# Walking the interface between a nanobody and ribosomal protein L18e

The surface covered by this nanobody consisted of two helical stretches and their neighboring loops on the archaeal 50S ribosomal protein L18e. The helices offered a mixture of nonpolar and polar side chains, and one loop carried a run of arginines. Every structure and outcome described here came from computational prediction, not from measurement.

Target sequence: MEKMKHGPENIQTLKLVTKLNKKKGLWRRVSEILCASRRRRPEMNVGRLARVTKAGDIAVLPGKLLSGGEIGHAVTIGCMGASAAAKKKVEAAKGKVVALAVLFEKHADGKGVRLLK

Starting nanobody sequence: QVQLVESGGGLVQAGGSLRLSCVVSGSISGPNILGWYRQAPGKQRELVAAIIGNDRLVYVDSVKGRFTISKDNAKKTVYLQMNSLKPEDTADYFCNLELIGRGSRDVWGQGTQVTVSS

In silico complex, binder last:
């Protein structure tokens, strides 16, 4: 593609952004983050996830979960990606890492979901 | 008020090419998705190609390698270059602008017909 630095994007990302944009509040804010430059998507280590959440929290990270640090309590987190090591750490603490789209389908009204950046 | 006006449709032989244009009038600010959709008789409108946030391109599988979406920011125009056209590409083609976030809304053009003869 001439004069664009980025190549093709996944059609599922487009479908997700469009769905989220039809909501108000949290999910619409998530759609803004996903629509912006890929470089501006947040990245968060598991250690920071532990510091900003409590047991039982449901969170969305419109970006990548990285494996640095440790987590000792259960969090359900929806994200665009997670390293294998990050996923293992969250699961070892009895949490779950799910695709962002899966979290949206379960919590479409956004109630009780925390937006992480 | 944003308006979209498509042009460039017409009748073309299979294997031929057409270039569709979509002129955007009005102001766009903030994150957005500009795209081309098509609707064949009796079918639902479907995505063809889109540009997310000025730099990420999406194509449906049936048009990859044959169609190219692009835009000219100075002319406020989105293009769809359609090569190696097939009868299955026959449809009404619509330009779409989706504004993302606060002030979100969905704007459609009136469409331009593409007919590919065998």
């Amino acid at each position: 593609m001439e004069k664009m630095k980025h190549g093709p994007e996944n059609i599922q990302t487009l479908k997700l952004v469009t769905k989220l944009n039809k909501k108000k509040g949290l999910w619409r804010r998530v759609s803004e983050i996903l629509c912006a430059s890929r470089r501006r998507r947040p990245e968060m280590n598991v250690g920071r996830l532990a510091r900003v959440t409590k047991a039982g929290d449901i969170a969305v990270l419109p970006g990548k979960l990285l494996s640095g640090g440790e987590i000792g309590h259960a969090v359900t987190i929806g994200c665009m990606g997670a390293s294998a090591a990050a996923k293992k750490k969250v699961e070892a603490a009895k949490g779950k890492v799910v695709a962002l789209a899966v979290l949206f389908e379960k919590h479409a009204d956004g109630k009780g979901v925390r937006l992480l950046k | 008020q944003v308006q979209l006006v498509e042009s460039g449709g017409g009748l073309v032989q299979a294997g031929g090419s057409l270039r569709l244009s979509c002129v955007v009038s009005g102001s766009i600010s903030g994150p957005n998705i500009l795209g081309w959709y098509r609707q064949a008789p009796g079918k639902q409108r479907e995505l063809v190609a889109a540009i997310i946030g000025n730099d990420r391109l999406v194509y449906v599988d049936s048009v990859k390698g044959r169609f190219t979406i692009s835009k000219d920011n100075a002319k406020k125009t989105v293009y769809l270059q359609m090569n190696s056209l097939k009868p299955e590409d026959t449809a009404d083609y619509f330009c779409n602008l989706e504004l993302i976030g606060r002030g979100s809304r969905d704007v459609w053009g009136q469409g331009t017909q593409v007919t590919v003869s065998s």

Residues are numbered sequentially along each chain, not by an antibody convention, and the binder's three variable loops are called CDR1, CDR2 and CDR3. A script chose the substitutions. Each candidate was made from the current lead, initially the starting nanobody, and compared with it.

## CDR1, CDR2 and the target's helical face

The first candidate carried Asn54Arg, which left predicted binding about the same. In CDR2, Asn54 had no steady contact with the target, and the longer arginine only grazed target Met4. A side chain so little engaged probably had little to gain or lose. The substitution was not kept.

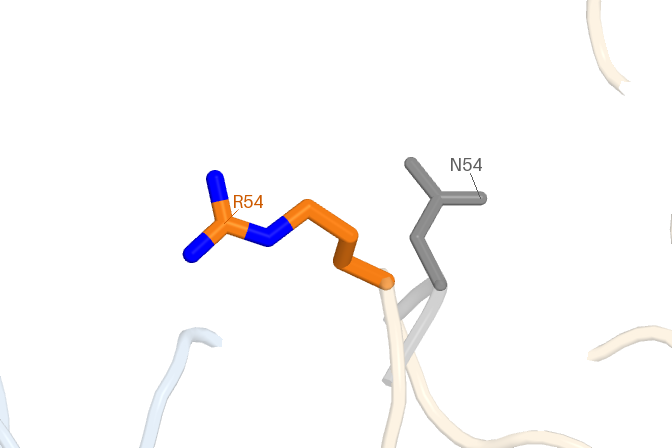
Asn54Arg, with the old side chain in gray and the new in orange; target residues, blue in close-ups, were too distant to be drawn here. Throughout, dashed lines are the polar contacts of just the one model drawn; the text goes by what most predictions agree on, which may be fewer bonds.

Predicted affinity after Pro31Ala + Gly53Arg was greatly reduced. Pro31 in CDR1 had rested against target Cys35, which Gly53 in CDR2 also brushed, and the candidate could not be placed reliably on the target. Losing proline's rigid ring or crowding an arginine into glycine's space could each have been responsible. The pair was discarded.

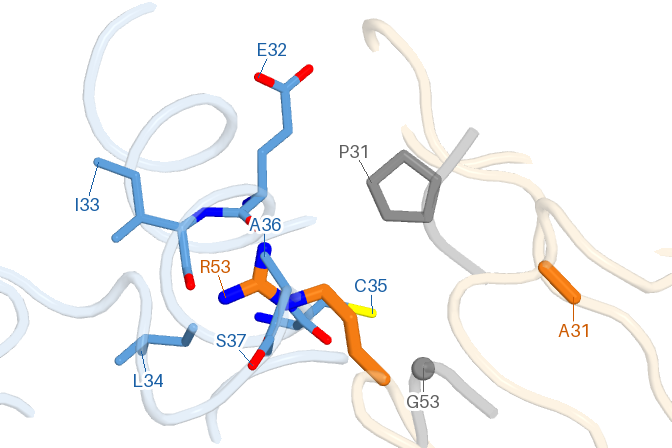
Pro31Ala + Gly53Arg laid onto the earlier design's pose, beside target residues Glu32 through Ser37.

Ile33Asp + Ser104His was likely a setback for binding. Ile33 in CDR1 had packed against target Leu14, while Ser104 in CDR3 had hydrogen-bonded to target Asn21 and leaned on Arg28. The candidate adopted a different pose, with Asp33 forming salt bridges to target Arg48 and Arg51, and His104 lying against target Asn45 and Gly68. New salt bridges can look attractive, but these came with a poorer overall prediction, and the current lead stood.

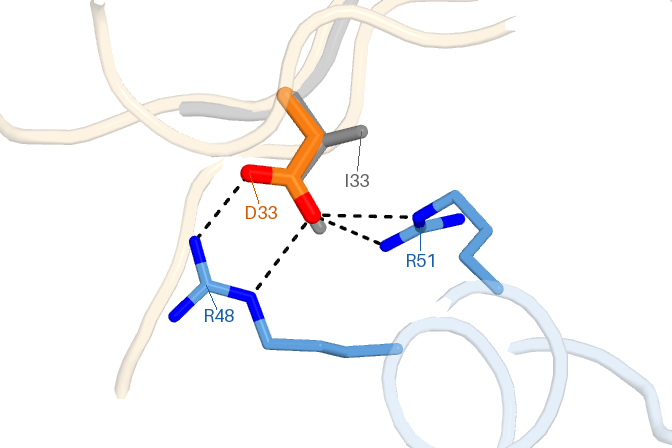
Ile33Asp near target Arg48 and Arg51, with the old binder laid onto the new pose.

## CDR3 along the helices

When Asn54Glu + Leu99Val was modeled, the complex was essentially unaffected. Glu54 made only glancing contact with target His6. In CDR3, Val99 kept the hydrogen bond that Leu99 had made to target Asn21. That bond used the binder's backbone, which may explain why another nonpolar side chain could stand in. Neither substitution was carried forward.

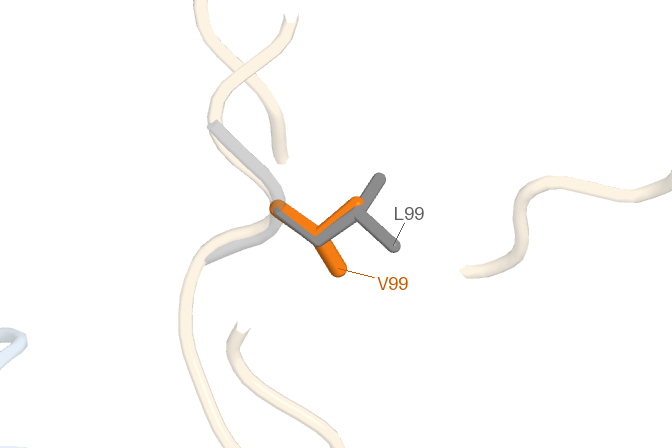
Leu99Val, with no target residue near enough to be drawn.

It seemed that Asp55Ile + Ile100Ser left predicted affinity far lower. Asp55 in CDR2 had touched target His6, while Ile100 had nestled among target Val17, Asn21, Ser31, Glu32 and Cys35, spanning both helices. The candidate had no dependable pose and was dropped. A small, polar serine would fill that site poorly, although the substitution at position 55 may have shared the blame.

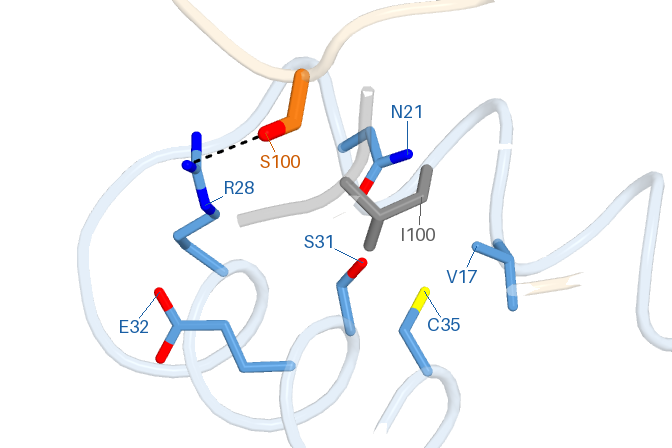
Ile100Ser among target Val17, Asn21, Arg28, Ser31, Glu32 and Cys35.

## CDR2 beside the arginine-rich loop

Next came Asn54Arg + Arg56Met, which was predicted to help binding. Binder Arg56 had packed against target Glu9 and hydrogen-bonded to the backbone of Leu34, Cys35 and Ala36, but it had also sat near the positive charge of target Arg41. Met56 instead lay against target Cys35, Ser37 and Arg38, and binder Ile52 gained contact with target Thr13. Arg54 ended up near a like charge, target Arg39.

Because Asn54Arg alone had changed little, the gain pointed to Met56, at least in the company of Arg54. Uncharged packing apparently suited this positive neighborhood well enough to outweigh the lost hydrogen bonds. This candidate became the current lead.

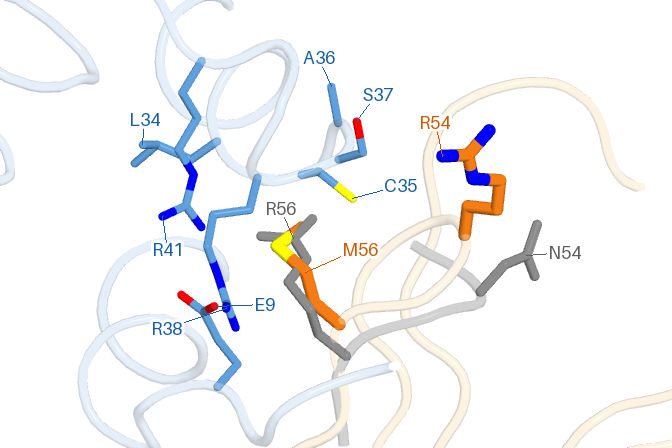
Asn54Arg + Arg56Met with target Glu9, Leu34 through Arg38, and Arg41.

## Around target Asn21 and Leu14

Computed affinity after Leu99Asp was sharply reduced. The backbone hydrogen bond from position 99 to target Asn21 gave way to a faint contact, and neighboring Ile100 lost its packing against target Val17. Valine had preserved that bond, so a charged side chain here probably disturbed the shape of CDR3. A residue that binds through its backbone can still depend on its side chain. Leu99 stayed.

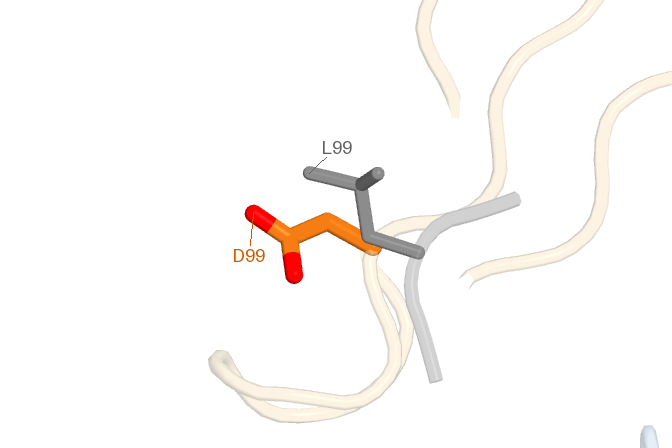
Leu99Asp, with no target residue within drawing distance.

Asn32Ala + Ile33Trp was likely a major setback for binding. In CDR1, Asn32 had only skimmed target Cys35, while Ile33 had met target Leu14. No convincing pose emerged, and the pair was set aside. Tryptophan is hydrophobic but may have been too bulky for isoleucine's place, or Asn32 may have helped to shape the loop.

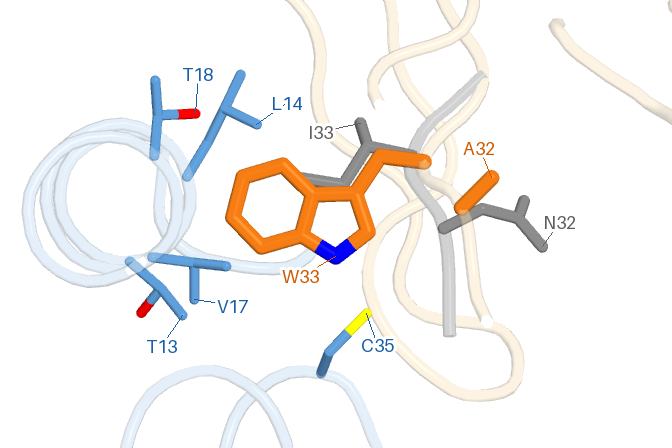
Asn32Ala + Ile33Trp laid onto the earlier design's pose, with target Thr13, Leu14, Val17, Thr18 and Cys35.

## The charged borders of the site

When Asp55Tyr + Met56Glu was modeled, the complex was strongly destabilized. Asp55 had scarcely reached target Ser37, whereas Tyr55 packed against target Glu2 and Ser37 and formed a backbone-to-backbone hydrogen bond with Lys5. Glu56 made a salt bridge to target Arg41, and binder Ser104 gained a hydrogen bond to target Asn21.

These additions did not explain the decline. The loss of methionine's packing may have mattered more, together with the cost of stripping water from glutamate, but neither substitution was tested alone. The current lead was retained.

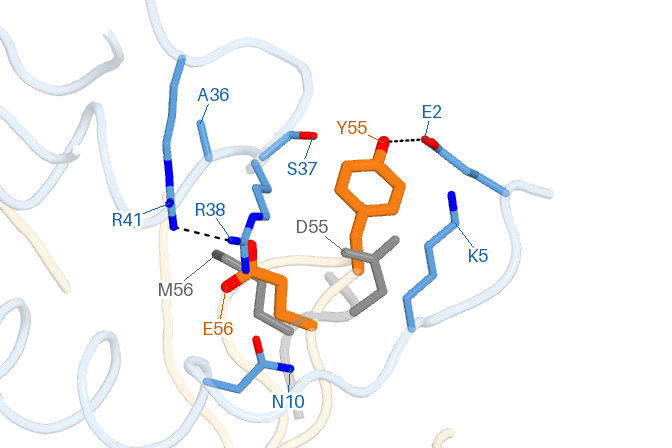
Asp55Tyr + Met56Glu with target Glu2, Lys5, Asn10, Ala36 through Arg38, and Arg41.

It appeared that Arg54Ser + Gly101Glu left expected affinity much lower. Ser54 removed the like charge near target Arg39 and lightly touched Ala36. In CDR3, Gly101 had made a backbone hydrogen bond to target Asn21, but Glu101 instead lay against target Glu32, another acid. Binder Glu98 lost its bond to target Thr18 and Ile100 its contact with target Val17, although binder Ile33 picked up target Cys35. The clustering of losses suggested a displaced CDR3, without isolating the cause. Neither substitution was kept.

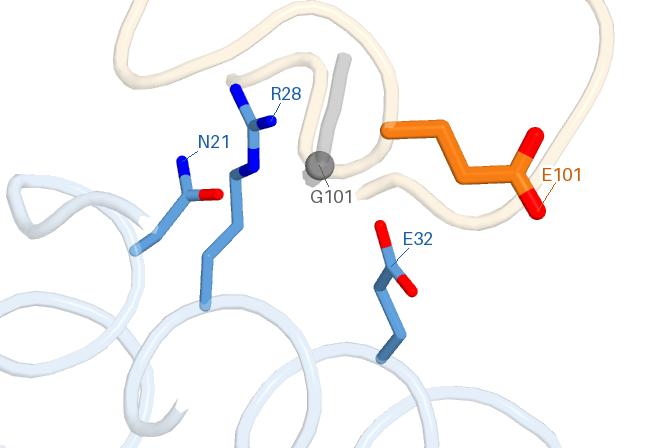
Gly101Glu beside target Asn21, Arg28 and Glu32.

Then came Met56Arg + Arg102Glu, which was predicted to hurt binding badly. The restored Arg56 packed against target Glu9, Cys35 and Arg38 and bonded to the backbone of Leu34 and Cys35, but again sat near target Arg41. In CDR3, Arg102 had grazed target Arg28 and Glu32, and Glu102 grazed only Arg28. The result fitted the earlier preference for methionine at position 56, though the charge reversal could also have contributed. The candidate was rejected.

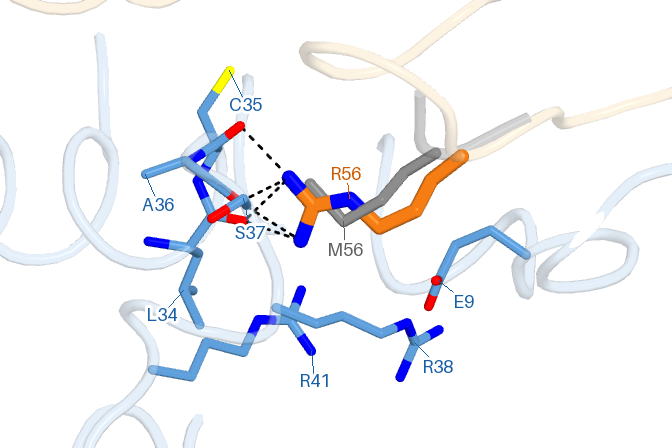
Met56Arg with target Glu9, Leu34 through Arg38, and Arg41.

## Close quarters at target Asn21 and Cys35

Predicted affinity after Leu99Ile + Gly101Thr fell steeply. Both original residues had hydrogen-bonded through their backbones to target Asn21, and the candidate gave no trustworthy pose. Since valine had been tolerated at position 99, suspicion fell more on Thr101: glycine can adopt backbone angles that a branched residue resists. That remained an inference, and the pair was dropped.

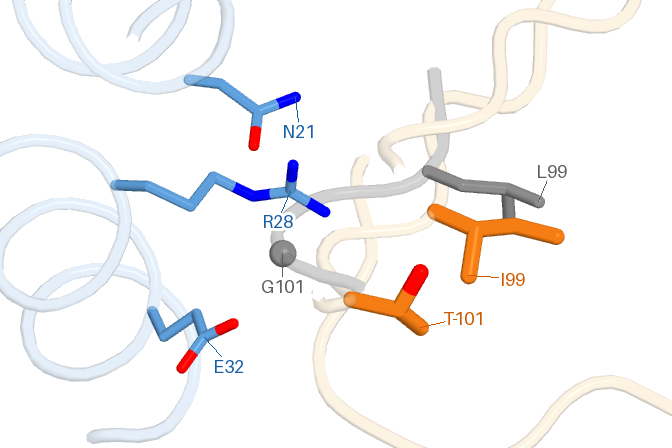
Leu99Ile + Gly101Thr near target Asn21, Arg28 and Glu32.

Ile52Thr + Gly53Leu was likely a severe setback for binding. In CDR2, Ile52 had covered target Thr13, Leu14 and Cys35, with Gly53 just reaching Cys35. The candidate's position on the target was uncertain. Threonine would offer less nonpolar surface, and leucine might not fit where glycine had sat, as was suspected for arginine earlier. The current lead was unchanged.

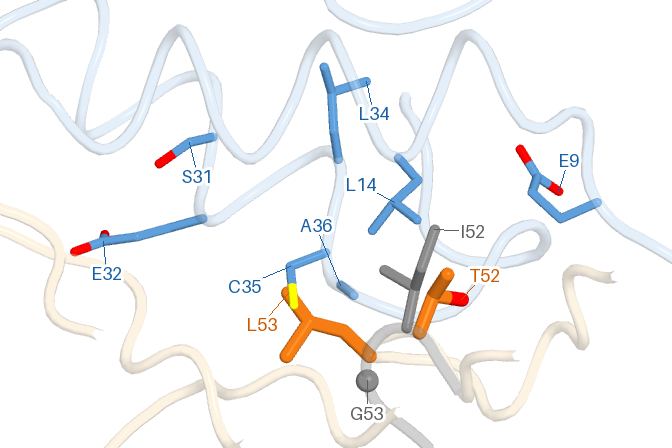
Ile52Thr + Gly53Leu laid onto the earlier design's pose, with target residues including Glu9, Leu14 and Cys35.

When Ile52Met + Leu99Ile was modeled, the complex was stabilized. Met52 kept contact with target Leu14 and Cys35 and reached Glu9 and Val17 in place of Thr13. Ile99 preserved the backbone bond to target Asn21, and binder Pro31 gained target Ala36. Flexible methionine may have fitted the helical surface better, though the credit could not be divided. The result also strengthened the case against Thr101, isoleucine's earlier partner. Both substitutions entered the current lead.

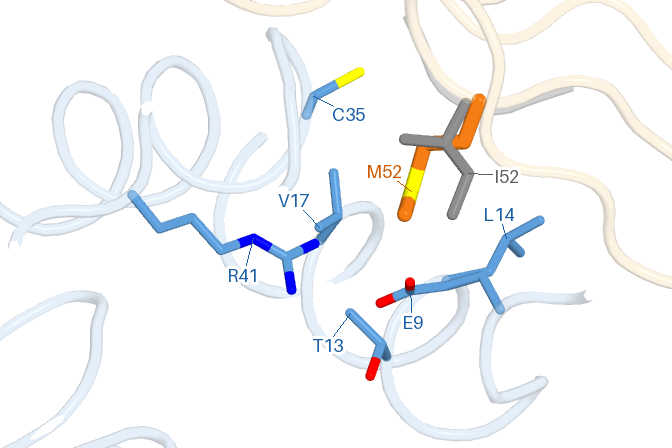
Ile52Met with target Glu9, Thr13, Leu14, Val17, Cys35 and Arg41.

## The flanks at target Thr18 and Glu32

It seemed that Glu98Arg left predicted affinity higher. In CDR3, Glu98 had packed against target Thr18 and hydrogen-bonded to both Thr18 and Asn21, whereas Arg98 kept only a bond to Thr18. Elsewhere, binder Pro31, Ile51 and Met52 gained target Glu32, Met4 and Thr13, respectively. Met52 lost target Val17, and both Met52 and Met56 lost target Glu9.

The local contacts did not explain the gain, which may have reflected a resettling of the wider interface. Charge alone would also have been a poor guide, since this target was already rich in basic residues. Arg98 was carried forward.

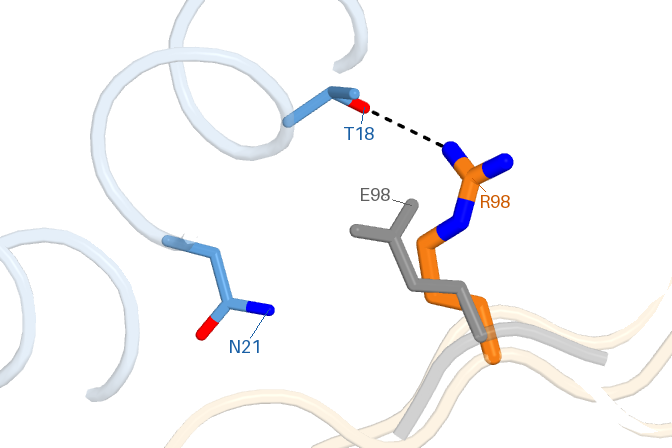
Glu98Arg beside target Thr18 and Asn21.

Pro31Lys, in turn, was predicted to hurt binding greatly. Pro31 had packed against target Glu32, Cys35 and Ala36. Lysine kept the latter two contacts but made no salt bridge to Glu32. In CDR2, Arg54 lost its backbone bond to target Ala36 and its packing against Ser37, and Asp55 lost its bond to the backbone of target Arg38. Proline's compact, rigid ring probably helped to seat the neighboring loop as well as its own, and it was retained.

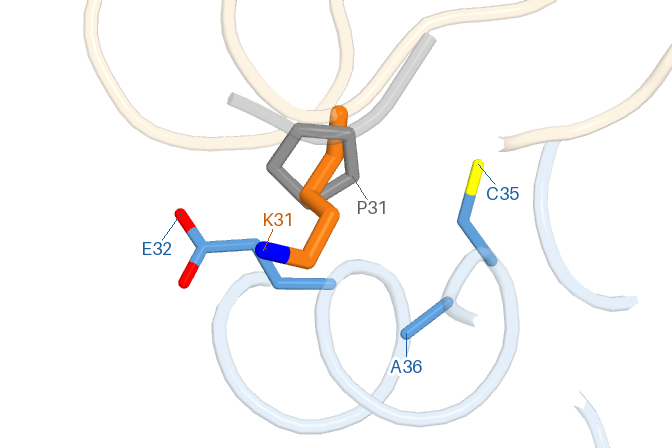
Pro31Lys beside target Glu32, Cys35 and Ala36.

## The interface as a whole

The best design carried Ile52Met + Asn54Arg + Arg56Met + Glu98Arg + Leu99Ile. It was predicted to bind far better than the starting nanobody, with a confidently modeled interface.

Final nanobody sequence: QVQLVESGGGLVQAGGSLRLSCVVSGSISGPNILGWYRQAPGKQRELVAAIMGRDMLVYVDSVKGRFTISKDNAKKTVYLQMNSLKPEDTADYFCNLRIIGRGSRDVWGQGTQVTVSS

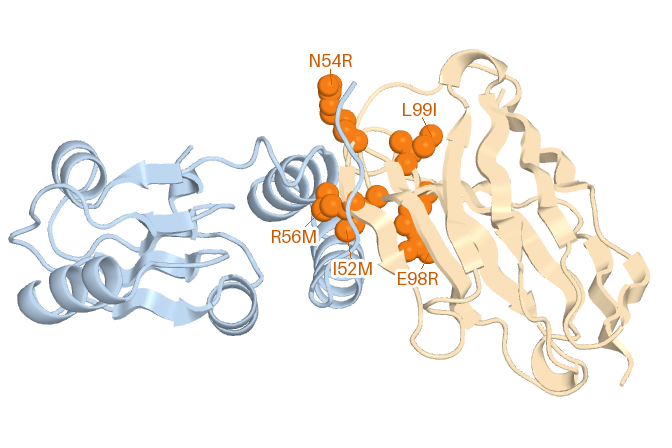
The whole final complex, with the target in pale blue, the binder in pale orange and side chains differing from the start as orange spheres.

The predictions favored nonpolar coverage of the target's helices around Leu14, Val17 and Cys35, supplied by binder Pro31, Ile33, Met52, Val58 and Ile100. Beside the arginine-rich loop, they preferred uncharged methionine at binder position 56 to the candidates bearing either charge.

Hydrogen bonds, many involving backbone, surrounded this packing. Binder Gly53, Arg54 and Asp55 bonded along target Cys35 to Arg39, while Asp55 and Leu57 paired with the backbone of target Lys5. In CDR3, Gly101 and Ser104 held target Asn21, and arginine was favored over glutamate at position 98, facing target Thr18. Binder position 99 accepted leucine, valine or isoleucine, and position 54 tolerated either charge in the starting design.

The clearest substitutions to avoid were lysine at binder position 31 and aspartate at 99. Paired substitutions also argued, less directly, against replacing Gly53 or Gly101, putting small polar residues at 52 or 100, or placing aspartate or tryptophan at 33. Overall, the predictions favored a binder that preserved its nonpolar packing and loop shapes, and new salt bridges did not make up for losing them.